Researcher: The target is an antibiotic biosynthesis monooxygenase from Brevibacillus: MLTVFIEYKVKEEQREAYLQEMSRIPQQVAERGGRGYRFYEGLDQPCLFVESFEVEDETVYQAIKAWRTGDRRFAPYLAGGLEKMHVWAFQPVALGRS

The starting binder is a nanobody, numbered sequentially rather than by an antibody scheme: QVQLQESGGGLVQPGGSLRLSCAASGRYFSILAASWFRQAPGKEREFVATAIFTYNRTFYADSVQGRFTVSRDNAKNTVYLQMNSLKPEDTAVYYCAIFVRYRDGSLGYYWGQGTQVTVSS

Folding the sequences together gives this model.
């Protein structure tokens, strides 16, 4: 089980238009095997967004990453373009639990 | 290293069909997932399709749903995009991307060079 984070900044004047485009993303992530999707905005950095969700393995992670980074239709909304969309996967580290 | 070669593009009339191939060369790997993207002149590259072969699952952009199909032939290390009922709006350069696992367990992600599809109006 991996936890995926997707982080990017949206152009301020594009924020509301971007959120409309994002309305289908949680469902599309779920259909592709993402679970527990959450969408956050930076408390101290307006228009800095983070998406988080879990995936079963690295194959699902890479398929979602390819979709999100390869579909450039969102690029006009992002400050710095898709090059500034950061996608990471993390595996759990045990801290006294198995 | 994996080398990708797309082929099967060309000129076709509206309503016609094409099958694009994305052949991966190199030995001792398996294709775990593949995606197709396209870019029309003057437009941003857009998502077309993904297959996650380890899950036996496929996903398509709304604009191609029901007309396009992704598949693979493991023996040939080749991924296909079958495109039916083609429309002028499908005119674009089509790119494949594959996610592979090597025998030593390491992973690789590769893009092809693209193949032109032109649907005359």
């Amino acid at each position: 089980m991996l936890t995926v984070f997707i982080e990017y900044k949206v152009k301020e004047e594009q924020r509301e238009a971007y959120l409309q485009e994002m309305s289908r993303i949680p469902q599309q992530v779920a259909e592709r095997g993402g679970r527990g999707y959450r969408f956050y905005e930076g408390l101290d950095q307006p228009c800095l967004f983070v998406e988080s969700f879990e995936v079963e393995d690295e194959t699902v992670y890479q398929a979602i990453k390819a979709w999100r980074t390869g579909d450039r239709r969102f690029a006009p909304y992002l400050a710095g373009g898709l090059e500034k969309m950061h996608v990471w996967a993390f595996q759990p580290v045990a801290l006294g639990r198995s | 290293q994996v080398q990708l070669q797309e082929s099967g593009g060309g000129l076709v009339q509206p309503g016609g069909s094409l099958r694009l191939s994305c052949a991966a060369s190199g030995r001792y790997f398996s294709i775990l997932a593949a995606s197709w993207f396209r870019q029309a002149p003057g437009k941003e590259r857009e998502f077309v399709a993904t297959a996650i072969f380890t899950y036996n699952r496929t996903f398509y952009a709304d604009s191609v749903q029901g007309r396009f199909t992704v598949s693979r032939d493991n023996a040939k290390n080749t991924v296909y995009l079958q495109m039916n009922s083609l429309k002028p709006e499908d005119t674009a350069v089509y790119y494949c991307a594959i996610f592979v696992r090597y025998r030593d367990g390491s992973l690789g992600y590769y893009w092809g060079q693209g193949t032109q599809v032109t649907v005359s109006s």

Where does it sit?

Modeller: On a mostly helical surface. Its CDRs cover the target's stretch from Glu58 to Ala66 and reach Glu31 and Arg32, while its framework meets the target's Arg24, Trp67 and the loop around Arg72. All structures and binding effects here are predictions from computed models, not measurements.

Researcher: Is Y55F/F59N expected to keep, gain or lose binding?

Modeller: Likely to lose it, heavily. In the baseline, the binder's CDR2 rests Tyr55 on target Val60 and Phe59 on target Glu31 and Arg32. With one ring stripped of its hydroxyl and the other replaced by a small amide, no reliable complex emerges.

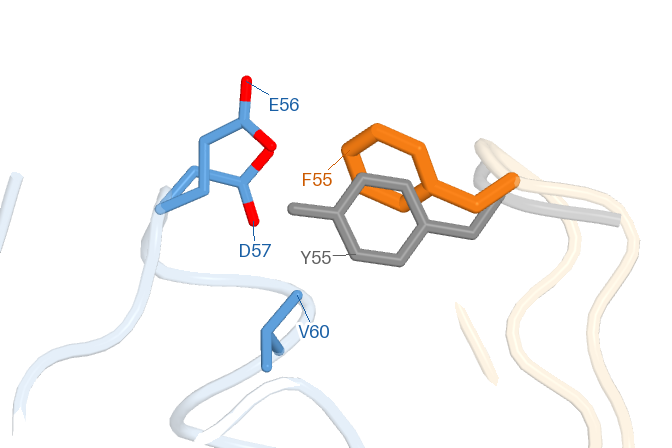
Y55F overlaid on the earlier pose near target Glu56, Asp57 and Val60, with the old side chain gray, the new orange and target residues blue. Each close-up shows one of several predicted models, with close polar atoms joined by dashes; the description keeps to bonds found in a majority of the models.

Researcher: Should L32I/Y55F be considered a downgrade?

Modeller: Yes, a large predicted downgrade, again without a dependable pose. The binder's Leu32, in CDR1, only grazes target Thr59. Both mutants share Y55F, hinting that a purely nonpolar ring suits that spot poorly, though neither isolates it.

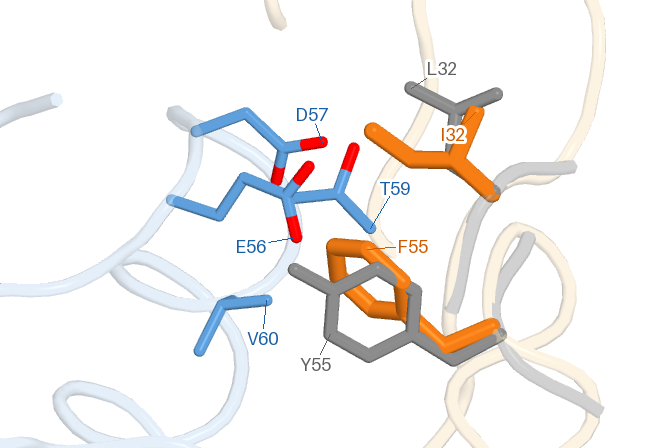
L32I/Y55F overlaid on the earlier pose near target Glu56, Asp57, Thr59 and Val60.

Researcher: Would A33V/Y55R help or hurt?

Modeller: Help, greatly, by prediction, and it becomes the baseline. The binder's Ala33 in CDR1 hardly reaches target Thr59, whereas valine fits against Thr59 and Ala63. Binder Arg55 keeps the contact with target Val60 and adds salt bridges to Glu56 and Asp57. Better filling and complementary charge may both contribute.

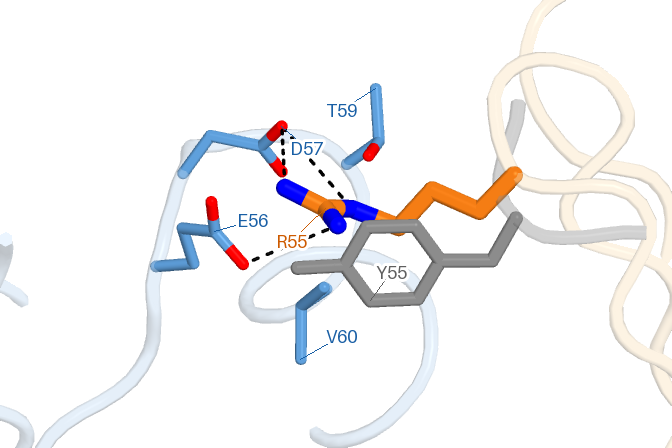
Y55R beside target Glu56, Asp57, Thr59 and Val60.

Researcher: Say we put F59E/F99S into the binder. Gain, loss or no real change?

Modeller: A predicted gain, so both are carried forward. Binder Glu59 stays against target Arg32, without a salt bridge, and leaves Glu31, whose charge it shares. In CDR3, Phe99 lay on target Glu58 and Gln62; serine just brushes Gln62, which binder Val33 now reaches while leaving Thr59. These exchanges don't clearly explain the gain.

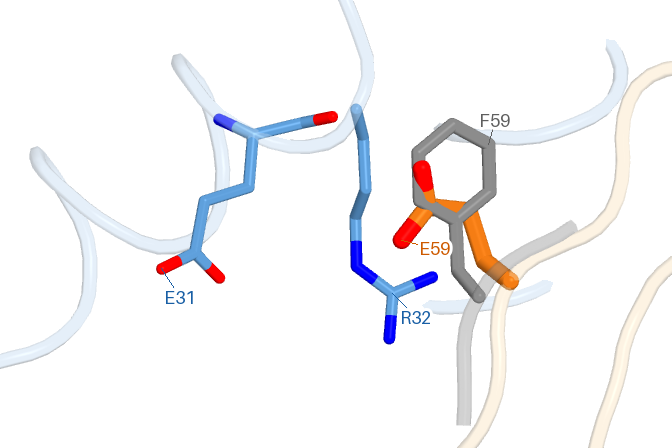
F59E beside target Glu31 and Arg32.

Researcher: Would E59F/L107R be worth keeping?

Modeller: No, predicted binding declines sharply, and the binder's placement becomes uncertain. Binder Glu59 reverts to a ring beside target Arg32, and Leu107 in CDR3, which skims target Glu58 and Gln62, turns positive. Phe59 was accommodated earlier, so the old contacts offer little explanation.

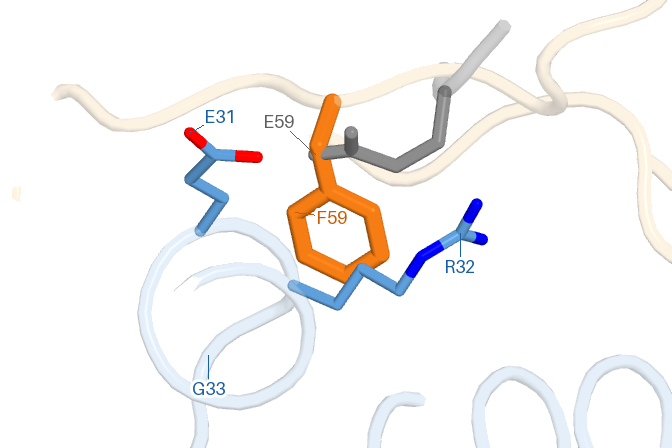
E59F beside target Glu31, Arg32 and Gly33.

Researcher: Does T50I/E59A/Y109I raise affinity?

Modeller: No, predicted affinity falls steeply. In CDR2, binder Ile50 meets target Ala63 more fully than threonine did, and Ala59 still touches target Arg32. In CDR3, Ile109 is as marginal at target Ala66 as tyrosine was. The binder's framework Phe47 loses a backbone hydrogen bond to target Asp71, but the contacts only partly account for the drop.

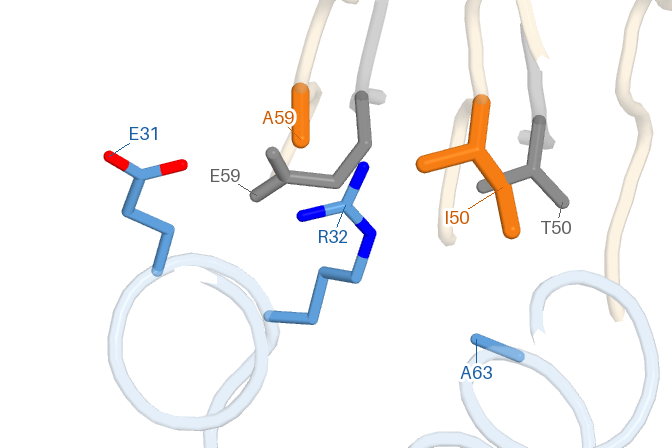
T50I/E59A beside target Glu31, Arg32 and Ala63.

Researcher: How is V33W/I52T expected to fare?

Modeller: Likely to lose much of its binding, with no trustworthy pose. Binder Val33 sits against target Gln62 and Ala63, and Ile52 in CDR2 covers target Thr59, Val60 and Ala63. Tryptophan may overcrowd this patch, while threonine offers it less nonpolar surface.

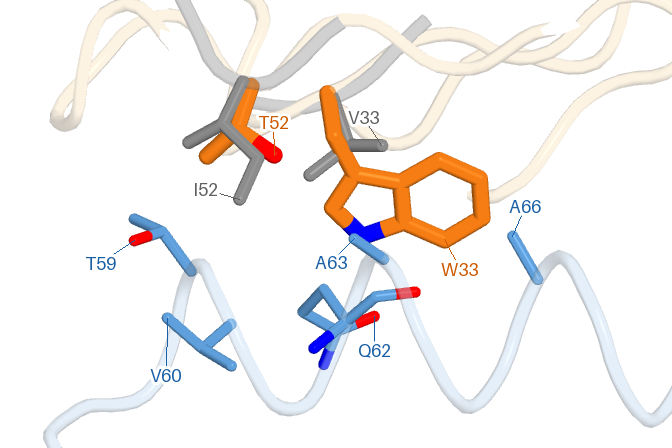
V33W/I52T overlaid on the earlier pose near target Thr59, Val60, Gln62, Ala63 and Ala66.

Researcher: Is R55G/L107M a step down from the baseline?

Modeller: Yes, a big one in the predictions, which find no settled arrangement. Glycine cannot make binder Arg55's salt bridges to target Glu56 and Asp57. That seems costlier than replacing the lightly engaged binder Leu107, though the effects aren't separated.

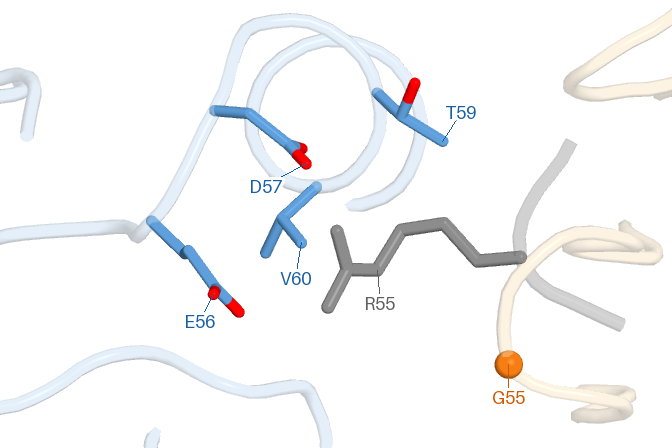
R55G beside target Glu56, Asp57, Thr59 and Val60.

Researcher: Does V33A/I52G help or hurt the interaction?

Modeller: It is predicted to hurt badly, leaving the pose unresolved. Both binder side chains around target Ala63 shrink, probably uncovering the patch between Thr59 and Gln62. Glycine may also loosen CDR2.

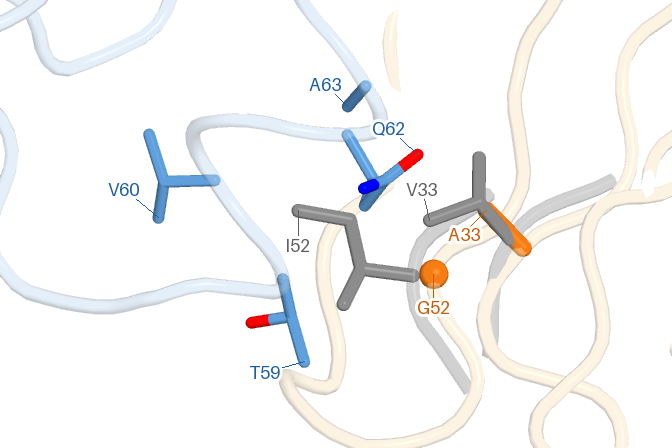
V33A/I52G overlaid on the earlier pose near target Thr59, Val60, Gln62 and Ala63.

Researcher: Suppose we introduce I52Q/R57S. Gain or loss?

Modeller: A large predicted loss, with the binder sitting differently. Its polar Gln52 lies against target Glu16, having left Thr59, Val60 and Ala63. In CDR2, binder Arg57 hydrogen-bonded to the backbone of target Glu31 and Arg32, but serine finds no lasting partner. Either loss could unseat the loop.

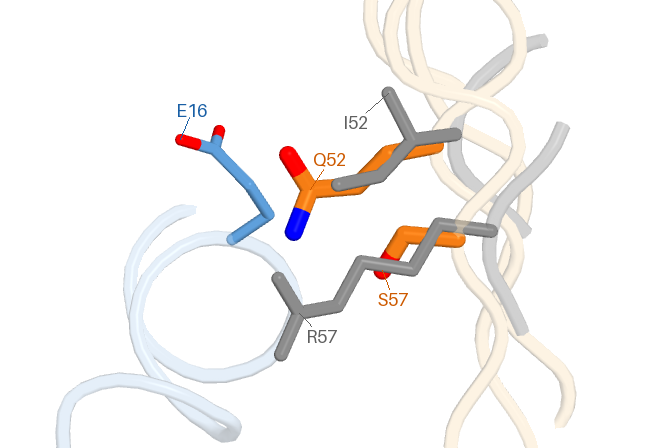
I52Q/R57S near target Glu16, with the old binder overlaid on the new pose.

Researcher: Would R57G/S99M/Y109K be worth adopting?

Modeller: No, expected binding drops severely, and no convincing complex forms. Binder Arg57's hydrogen bonds to the target backbone cannot survive as glycine. Methionine and lysine also alter the binder's faint CDR3 contacts with target Gln62 and Ala66, so the cause is unclear.

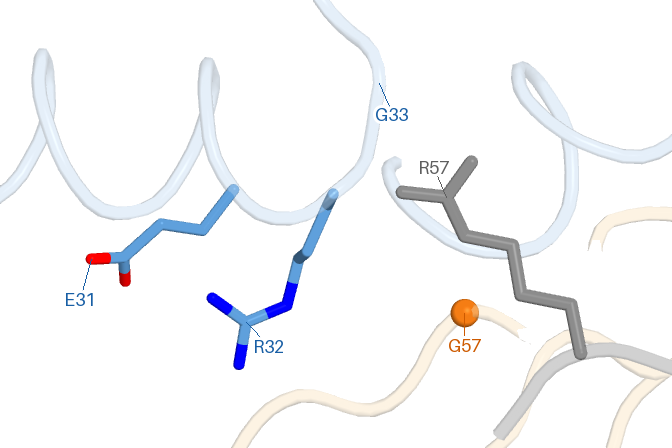
R57G beside target Glu31, Arg32 and Gly33.

Researcher: Is S35Q/T54S/R55L a gain-of-affinity mutant?

Modeller: No, computed affinity is much lower and the pose doubtful. The binder's Ser35 in CDR1 and Thr54 in CDR2 only graze target Ala66 and Thr59, respectively. The likelier problem is binder Leu55, which has no charge to offer target Glu56 and Asp57.

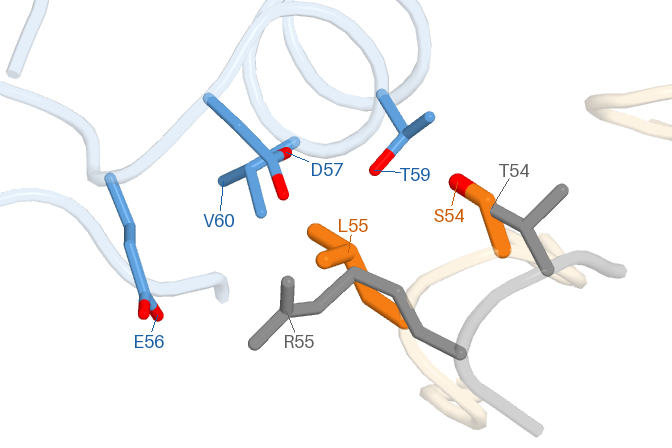
T54S/R55L overlaid on the earlier pose near target Glu56, Asp57, Thr59 and Val60.

Researcher: Should L32G/T54N/L107I keep, gain or lose binding?

Modeller: Likely a major loss, with no dependable placement. The binder's Leu32 and Leu107 skim target Glu58, and its Thr54 skims target Thr59. Such light contacts don't explain the result; perhaps these residues support the loops' shapes.

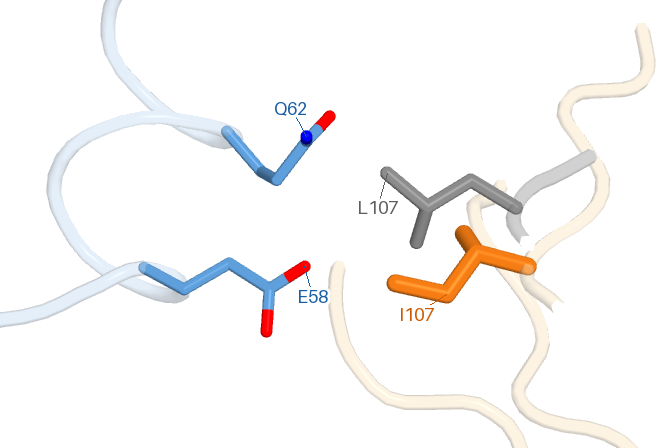
L107I overlaid on the earlier pose near target Glu58 and Gln62.

Researcher: Would I52L/R55K/E59Y count as a downgrade?

Modeller: No, a predicted upgrade, and the new baseline. Binder Leu52 still covers target Thr59, Val60 and Ala63. Binder Lys55 preserves the salt bridges to target Glu56 and Asp57 and leans on Val60, while Tyr59 rests on target Arg32. Nearby, binder Thr54 gains a hydrogen bond to target Thr59, and binder Arg57 trades its bond to target Glu31 for a salt bridge with Glu56. The benefit may come from CDR2 settling as a whole.

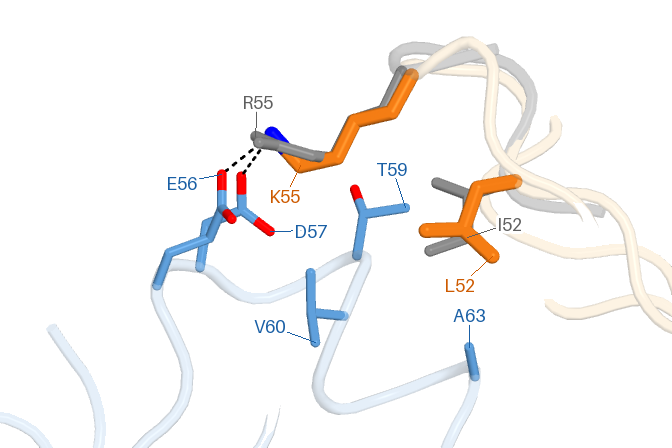
I52L/R55K beside target Glu56, Asp57, Thr59, Val60 and Ala63.

Researcher: Would R57F/Y59F help or hurt?

Modeller: Hurt, considerably, in the predictions. Binder Phe57 lies on target Arg32, giving up arginine's salt bridge to Glu56, and binder Phe59 spreads from target Arg32 onto Ala63 and Trp67. The pose shifts, bringing the binder's framework Lys43 near the like-charged target Arg72 and drawing its Glu44 off that residue. The extra ring contacts apparently don't compensate.

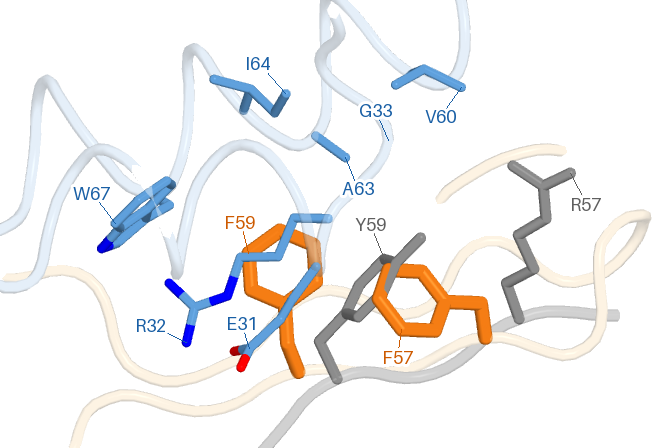
R57F/Y59F beside target Arg32, Val60, Ala63 and Trp67.

Researcher: And with R57F/Y59F/S99F, gain or loss?

Modeller: A predicted loss, though smaller than the previous mutant's. The CDR2 rings make the same contacts, and the pose again shifts. Binder Phe99 reaches target Glu58 and Gln62, which serine hardly does, and seems to soften the loss in this setting. Binder Val33, however, leaves target Gln62 and Ala63.

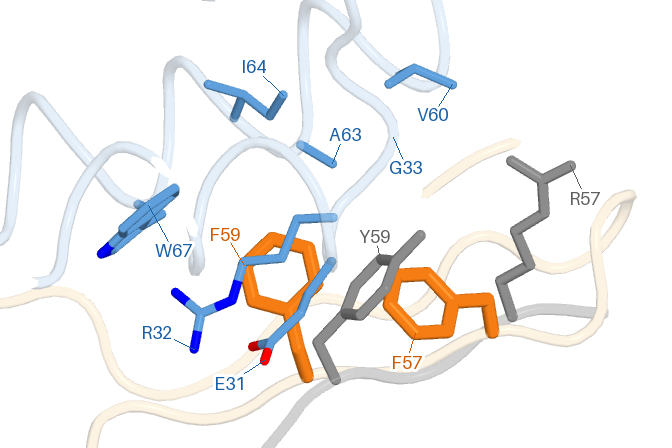
R57F/Y59F beside target Glu31, Arg32, Ala63 and Trp67.

Researcher: Is Y59F/S99F worth keeping?

Modeller: No, modelled binding declines sharply. Binder Phe59 stays on target Arg32 and Phe99 settles against target Gln62, but the binder's Thr54 hydrogen bond and Arg57 salt bridge disappear. This fares worse than the previous mutant, so arginine at binder position 57 isn't better in every setting.

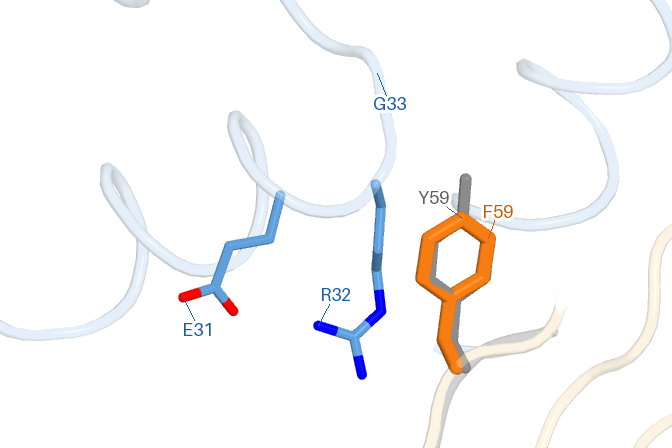
Y59F beside target Glu31, Arg32 and Gly33.

Researcher: Does L52I/L107R improve affinity?

Modeller: No, it reduces predicted affinity. Binder Ile52 covers the same target residues as leucine, and Arg107 adds a salt bridge to target Glu58, which leucine simply touched. Yet the same polar links from binder Thr54 and Arg57 vanish, and framework Trp111 leaves target Gly70, possibly outweighing the new bridge.

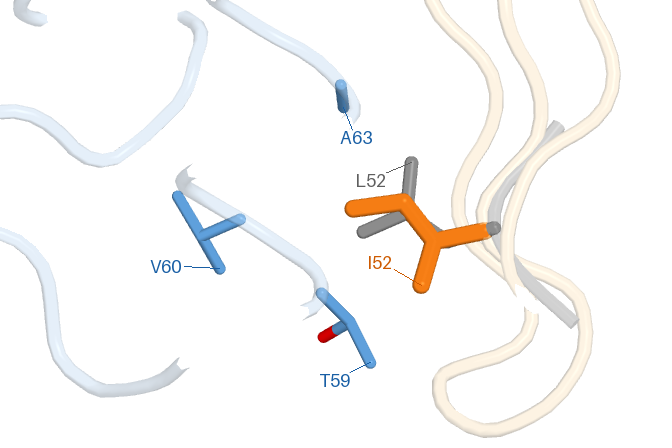
L52I beside target Thr59, Val60 and Ala63.

Researcher: What is expected of V33A/Y59F?

Modeller: Likely a large loss of binding. Binder Ala33 cannot maintain valine's contacts with target Thr59, Gln62 and Ala63. Binder Phe59 remains on target Arg32, but Leu52 slips off target Val60, and the Thr54 and Arg57 links to target Thr59 and Glu56 go again. Every mutant carrying Y59F loses, though it never appears alone.

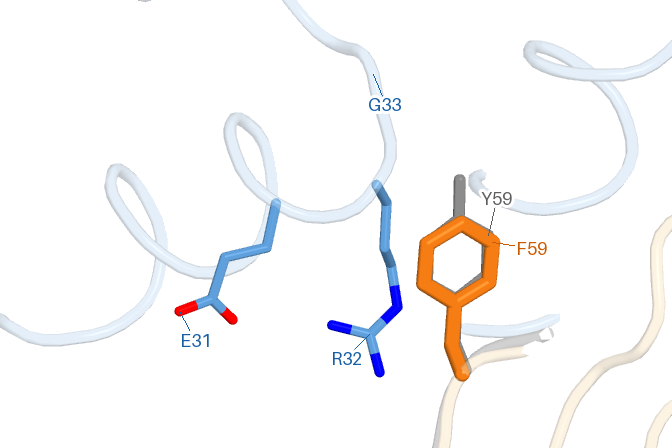
Y59F beside target Glu31, Arg32 and Gly33.

Researcher: Which design comes out best?

Modeller: The one carrying A33V/I52L/Y55K/F59Y/F99S, predicted to bind far better than the start, with a confidently modelled interface: QVQLQESGGGLVQPGGSLRLSCAASGRYFSILVASWFRQAPGKEREFVATALFTKNRTYYADSVQGRFTVSRDNAKNTVYLQMNSLKPEDTAVYYCAISVRYRDGSLGYYWGQGTQVTVSS

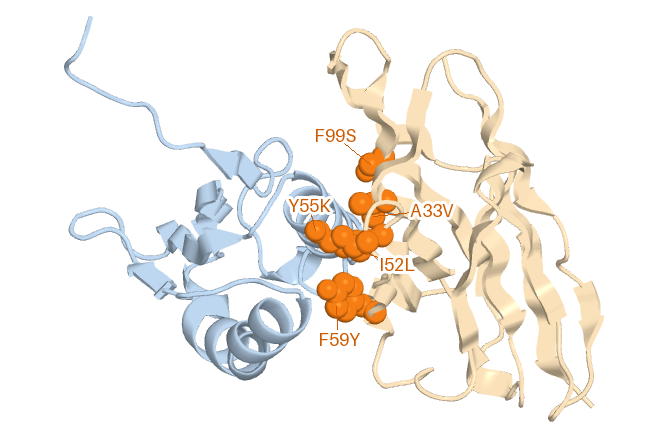
The final complex, with the target pale blue, the binder pale orange and side chains that differ from the start as orange spheres.

Researcher: What does this target want from a binder?

Modeller: The predictions favor medium-sized nonpolar side chains over target Thr59, Val60 and Ala63, supplied by binder Val33 and Leu52. They favor lysine or arginine at binder position 55, facing target Glu56 and Asp57. In the best design, binder Arg57 also pairs with target Glu56, Thr54 hydrogen-bonds to target Thr59, Tyr59 rests on target Arg32, and Arg101 pairs with target Glu58.

The binder's framework supplies the rest: Phe37 and Glu44 through Phe47 hold the target's Gly70 to Arg73 segment, and Asp62 pairs with target Arg24.

The predictions discourage very small or bulky residues at binder position 33, glycine or polar ones at 52, uncharged ones at 55, and added contacts that come at the cost of CDR2's polar links. Because the substitutions all come in groups, these preferences remain inferences.